Our target is a eukaryotic UBC-like protein, or possibly one domain of it. The site lies along a helix near its N-terminus, where hydrophobic side chains sit beside several glutamates, and extends onto a nearby strand and an acidic loop.

Here is the target sequence: MAKVPRNFRLLEELEKGEKGIGGGVCSYGLADGDDITMSNWNGTIIGPLHTVHENRIYSLKIHCDEQYPDRPPLVSFLSKINLTCVNPANGQVDNTKVGCLNGWKREYTLETVLTELRKEMIAPQNKKTPQPPEGTLF

And here is our starting design, a 75-residue minibinder: GVEAAARLLVDVYKNESPEVFRAAFQRILEGMSGEDGMEVLRQLIKKYQLDEEYAEIAIEVYFEDMKRRRAARAQ

Predicted starting complex, target first:
Amino acid sequence: MAKVPRNFRLLEELEKGEKGIGGGVCSYGLADGDDITMSNWNGTIIGPLHTVHENRIYSLKIHCDEQYPDRPPLVSFLSKINLTCVNPANGQVDNTKVGCLNGWKREYTLETVLTELRKEMIAPQNKKTPQPPEGTLF
Amino acid sequence: GVEAAARLLVDVYKNESPEVFRAAFQRILEGMSGEDGMEVLRQLIKKYQLDEEYAEIAIEVYFEDMKRRRAARAQ
Repeated sequence: MAKVPRNFRLLEELEKGEKGIGGGVCSYGLADGDDITMSNWNGTIIGPLHTVHENRIYSLKIHCDEQYPDRPPLVSFLSKINLTCVNPANGQVDNTKVGCLNGWKREYTLETVLTELRKEMIAPQNKKTPQPPEGTLF
Repeated sequence: GVEAAARLLVDVYKNESPEVFRAAFQRILEGMSGEDGMEVLRQLIKKYQLDEEYAEIAIEVYFEDMKRRRAARAQ
């Protein structure tokens, strides 16, 4: 059986993103709405209540290479954040420290990734860790 | 509906050129919601498994329709 084409999968994800994902606390969309390869995406995560991230808006870059969804996306925070799974020098997410990225399966989605990153903000090791000033960028 | 549109497009796929297929799908999408259009596309890809050339055309057509819808909403 032929695999579902990469661009069809990304088109499904784009449509879902327009309807809303993550119960409204995460969102994503194409960085370039004219790029039919749909390789580059912007993501947004709203910091969870009852954490030091509360009500902050985090911007992310997401890159889906030609082998997506067989390979995970490459994800980086643009907004500064102090999070155990994020490289403090450049904002790059360390795939070995995020479950869905470390054990990637082709049925996982960009929504899966954003949702799990938001859950990291709630985790005990992260929920009270002092954060850089809001609005600062890597 | 969705099932009738998908069957029509499969008939076009079997009997007509890629250019006719592209025009037919463009016309069909003009008359339906984005949600229904995605379901037609899903049937073409998953249920009817059009060959790679036509699958790529179908994806392109839907992508351009989606862009057009978003541009119209921004107006």

Every structure here is computed, and every effect comes from comparing modelled interfaces rather than from measurement.

The binder meets the target with helices 3 and 4. Helix 3 lies over target F8, L11 and E12, while helix 4 reaches from the same target helix across to the loop around D34 and I36. Each round edits the best design so far, and only edits with a positive predicted effect are carried forward.

We begin with Q49->M, and the predicted effect is neutral. Binder Q49 sits in a loop and only grazes target M1, and methionine finds no lasting partner there. We stay with the starting design.

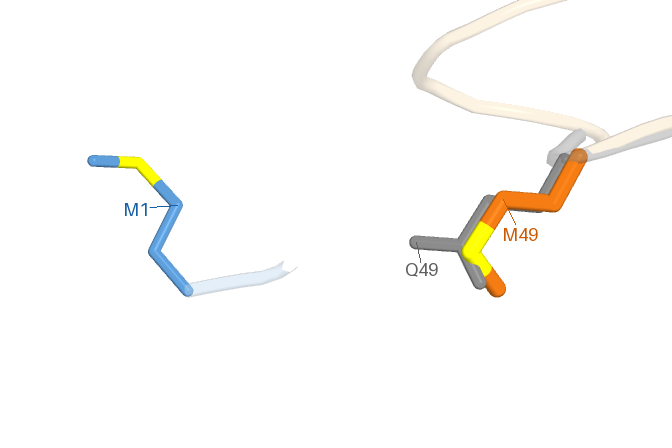
Q49->M beside target M1, with the old side chain in gray, the new one in orange and the target in blue. Each close-up shows one of several predicted models, with close polar atoms joined by dashes; the text goes by what most predictions agree on, which may be fewer bonds.

Round two is K67->E, with a negative predicted effect. On helix 4, K67 rests against target D34 and forms a salt bridge with it. Glutamate touches target G33 instead and puts a negative charge near D34, probably turning attraction into repulsion. Binder M66 also loses contact with target L11.

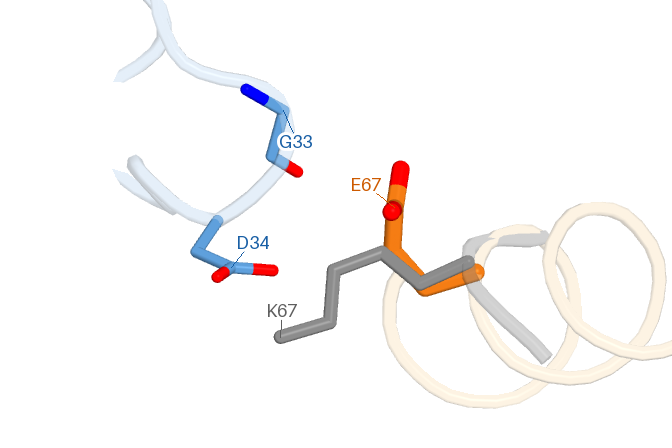
K67->E with target G33 and D34.

Next comes G34->S, and here the predicted effect is positive. The glycine, on helix 3, just brushes target E15, while serine brushes both E15 and K19. Elsewhere, binder F63 gains contact with target L14, and binder E35 settles against target K19, though it also nears the like charge of E15. The serine's own contacts explain little, so the benefit may come from a subtle change in seating. We carry S34 forward.

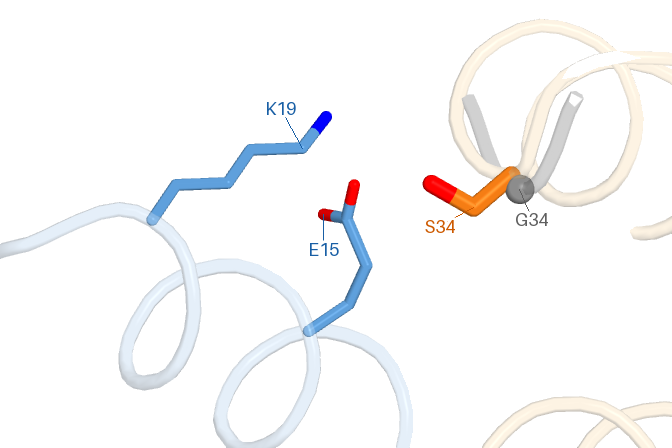
G34->S with target E15 and K19.

For R70->D, in round four, the predicted effect is negative. The arginine on helix 4 forms a salt bridge with target E18. Aspartate removes that pairing and sets one acid near another, which is the likely cost.

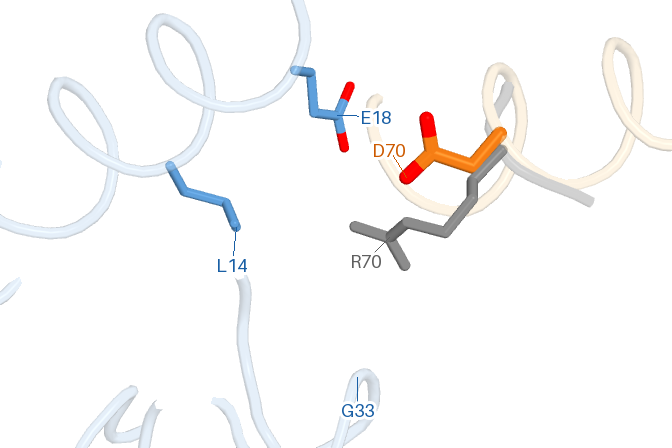
R70->D among target L14, E18 and G33.

Round five combines M66->Y + R70->Q, and the predicted effect comes out negative. M66, on helix 4, lies against target L11, L14, E15 and E18, whereas tyrosine keeps only L14. Glutamine trades the salt bridge to E18 for a hydrogen bond. New contacts appear, including a salt bridge from binder K46 to target E12, but binder F63 and K67 stop resting against target L14 and D34, respectively. With both edits made together, we cannot assign the loss to either.

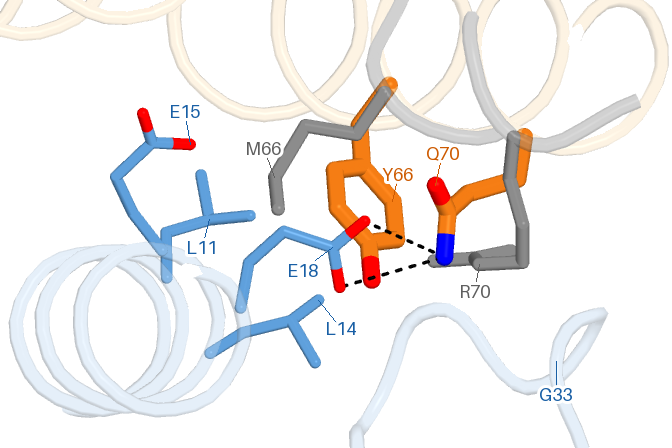
M66->Y + R70->Q with target L11, L14, E15, E18 and G33.

Now take E60->V, whose predicted effect is essentially nil. Both glutamate and valine lean on target I36 from helix 4. That suggests the contact depends on the side chain's carbon atoms more than on its charge. E60 stays.

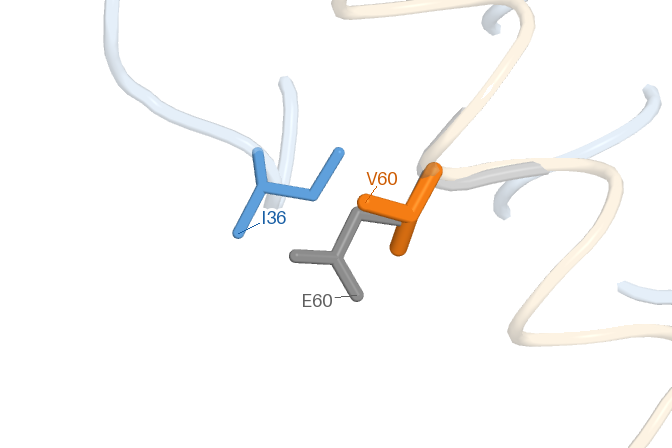
E60->V next to target I36.

In round seven, R42->E has a negative predicted effect. This arginine on helix 3 does two jobs, lying against target F8 and pairing with target E12. Glutamate still reaches F8, but it faces E12 with a like charge, so the charge reversal is the probable cause.

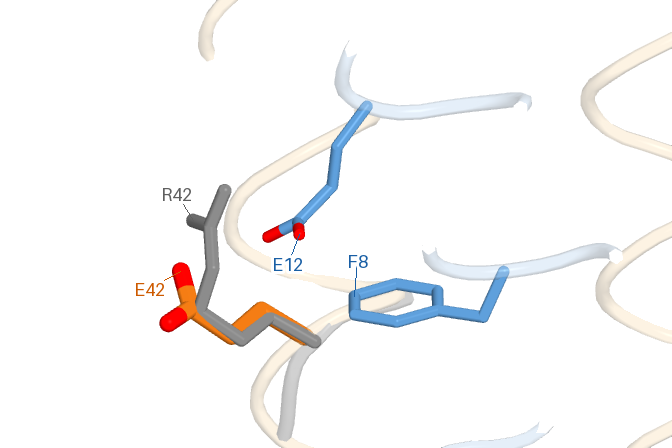
R42->E with target F8 and E12.

Round eight brings K46->L + F63->L, and the predicted effect is strongly negative. Beforehand, K46 on helix 3 touches target V4, and F63 on helix 4 nestles among target L11, L14, L30, D34, D35, I36 and M38. Afterwards, the binder cannot be placed reliably, so we have no new contacts to read. Losing a ring with so many neighbours is a plausible cause, but this round cannot separate the edits.

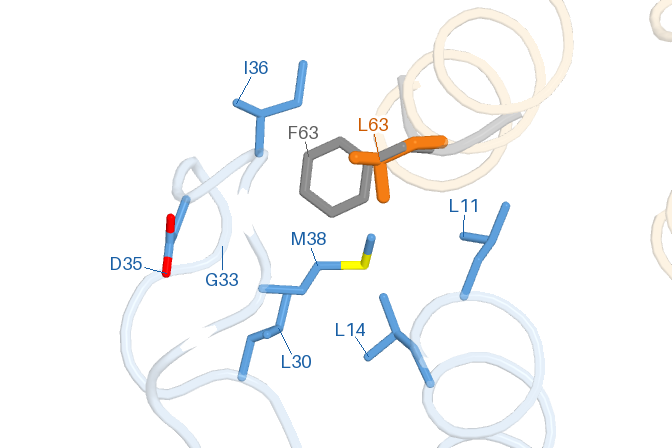
The F63->L edit among target L11, L14, L30, G33, D35, I36 and M38.

We return to the binder's loop with Q49->E, for a neutral predicted effect. In the best design so far, glutamine has no stable contact with the target, and glutamate merely skims target A2. The position seems too peripheral to matter much, and we keep Q49.

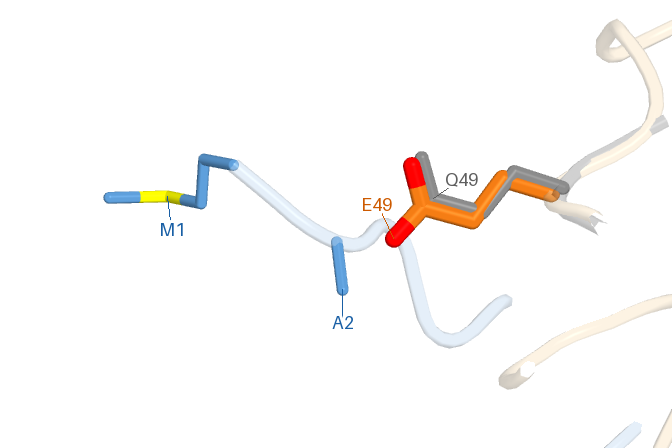
Q49->E near target M1 and A2.

With E60->D, in round ten, the predicted effect is negative. Aspartate keeps the charge but is one carbon shorter, and it hardly reaches target I36, on which glutamate rests. The salt bridge from binder E35 to target K19 also disappears. Recall that valine holds the I36 contact at no predicted cost: reaching that residue appears to count for more than being acidic.

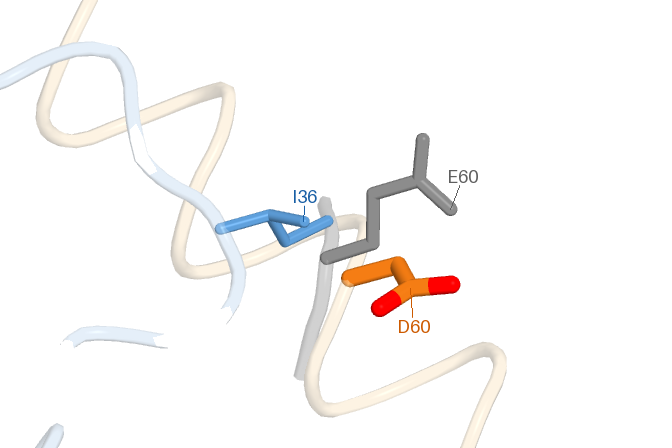
E60->D next to target I36.

Round eleven is M66->F + R70->L, and the predicted effect is positive. Phenylalanine lies against target L14 and E18, and leucine replaces the salt bridge to E18 with simple packing. Binder S34 gains a hydrogen bond to target E15, while binder I45 and K46 pick up target V4 and F8, respectively. In exchange, binder E35 loses its bridge to target K19, and binder K67 no longer presses against target D34.

Remember that a glutamate has a nonpolar stem, so hydrophobic side chains may cover this patch well despite its charge. The credit belongs to the pair, and both edits go forward.

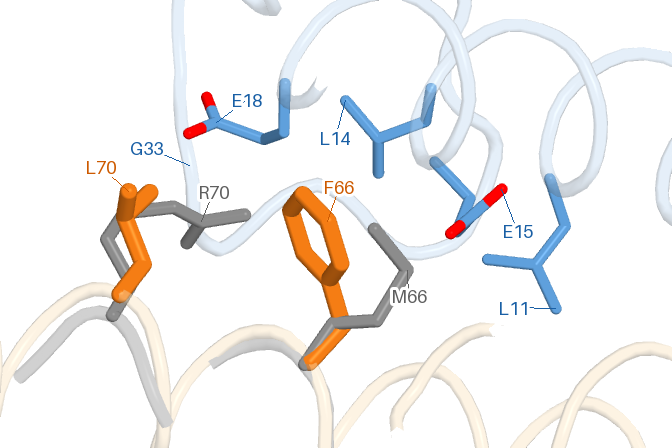
M66->F + R70->L with target L11, L14, E15, E18 and G33.

Then comes F66->S, with a large negative predicted effect. The ring's contacts with target L14 and E18 vanish, and the small, polar serine holds on to nothing. Among other shifts, the hydrogen bond from binder S34 to target E15 is lost. The likely lesson is that this patch needs nonpolar bulk over it.

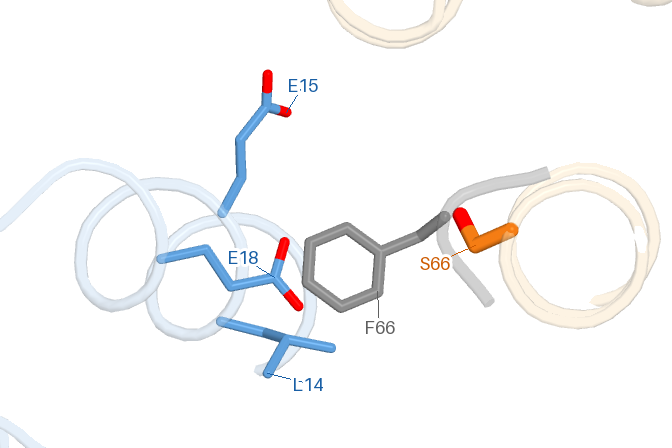
F66->S with target L14, E15 and E18.

In round thirteen we have Y62->K, and its predicted effect is positive. The tyrosine on helix 4 rests on target L11. Lysine keeps that contact and adds a salt bridge to target E15, and binder E35 is no longer close to that same acid. A long carbon chain with a charged tip seems well matched to a spot where a leucine adjoins a glutamate. K62 joins the best design so far.

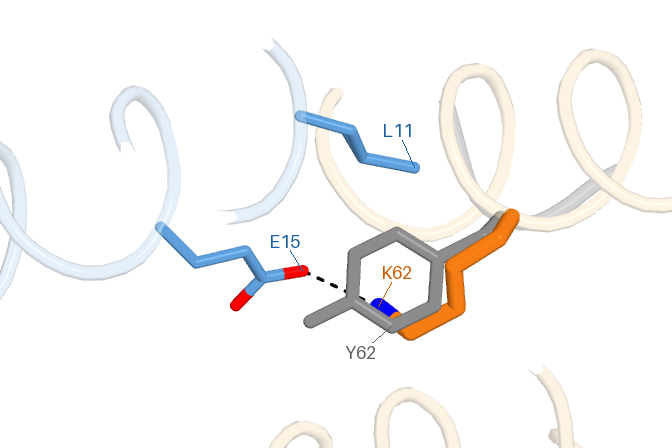
Y62->K with target L11 and E15.

Round fourteen tries F63->L alone: the predicted effect is negative. Leucine retains target L11 and M38 but gives up L14, L30, D34, D35 and I36. Binder K67 also exchanges its salt bridge with target D34 for contact with target G33, including a backbone hydrogen bond. Being hydrophobic is apparently not enough here, and it may take the ring's breadth to span helix, strand and loop.

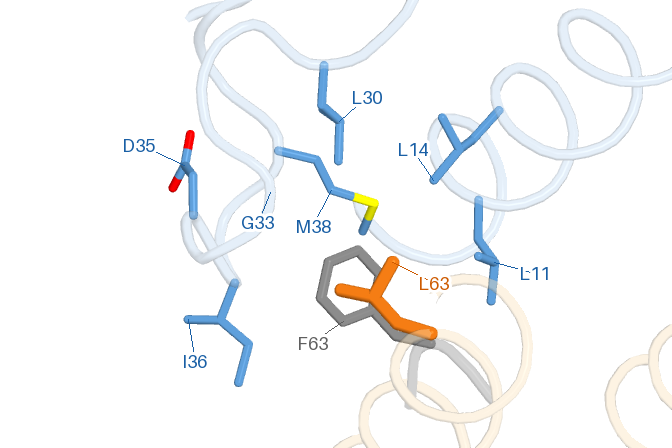
F63->L among target L11, L14, L30, G33, D35, I36 and M38.

On helix 3, M38->Q + L41->A has a strongly negative predicted effect. Binder M38 covers target F8, L11, E12 and E15, and binder L41 also sits against F8. The edited binder has no dependable placement on the target. One edit adds polarity and the other removes bulk, so together they probably undermine the hydrophobic contact around F8, though we cannot tell their shares.

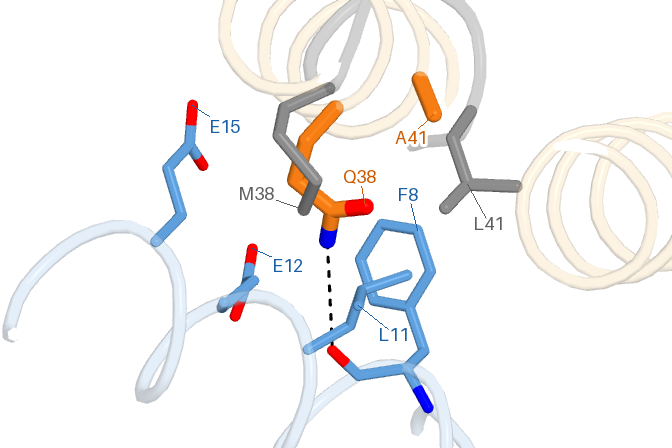
M38->Q + L41->A with target F8, L11, E12 and E15.

Round sixteen repeats F66->S, now with K62 present, and the predicted effect is again strongly negative. Here phenylalanine lies across target L14, E15 and E18. Serine does make a hydrogen bond to E15 this time, but that seems a poor substitute for the surface the ring covers.

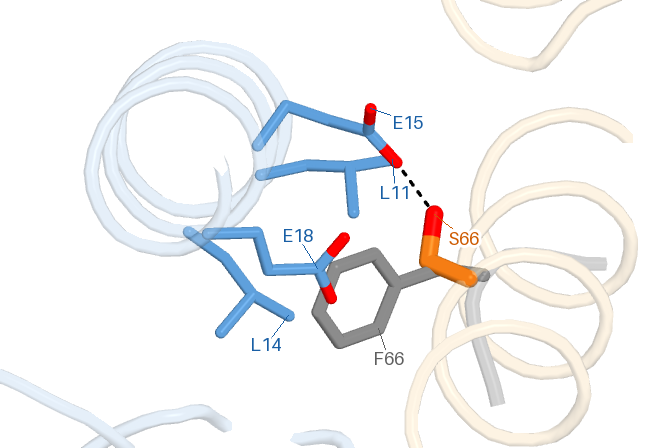
F66->S with target L11, L14, E15 and E18.

The best design overall is therefore the one from round thirteen, carrying G34->S + Y62->K + M66->F + R70->L. It ranks far above the start in the predictions, and its interface is modelled with confidence.

Here is its sequence: GVEAAARLLVDVYKNESPEVFRAAFQRILEGMSSEDGMEVLRQLIKKYQLDEEYAEIAIEVKFEDFKRRLAARAQ

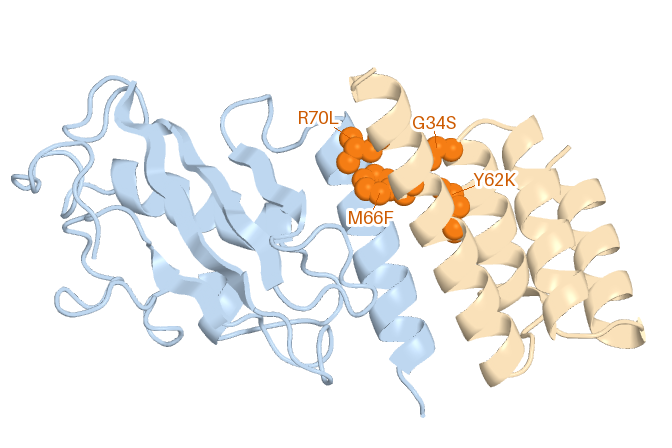
The whole final complex, with the target in pale blue, the binder in pale orange and the side chains that differ from the start as orange spheres.

So what does this target want from a binder? The predictions favor a hydrophobic centre, with phenylalanine at binder position 63 between the target's helix and loop, and another at 66 over target L14, accompanied by leucine at 70. On helix 3, they favor keeping the nonpolar pair M38 and L41 against target F8. Binder position 60 needs a side chain that reaches target I36, as glutamate and valine both do.

Around that centre, they favor positive charges facing the target's acids: binder R42 with target E12, K62 with E15, and K67 with D34. In the final model, binder R73 also pairs with target E18, though no round tests it, and binder S34 offers a hydrogen bond to target E15. Binder position 49 appears indifferent to the changes tried.

What the predictions advise against in the binder is an acid at 42, 67 or 70, aspartate at 60, leucine at 63, serine at 66, the combination of tyrosine at 66 with glutamine at 70, and giving up the nonpolar bulk of 38 and 41 together.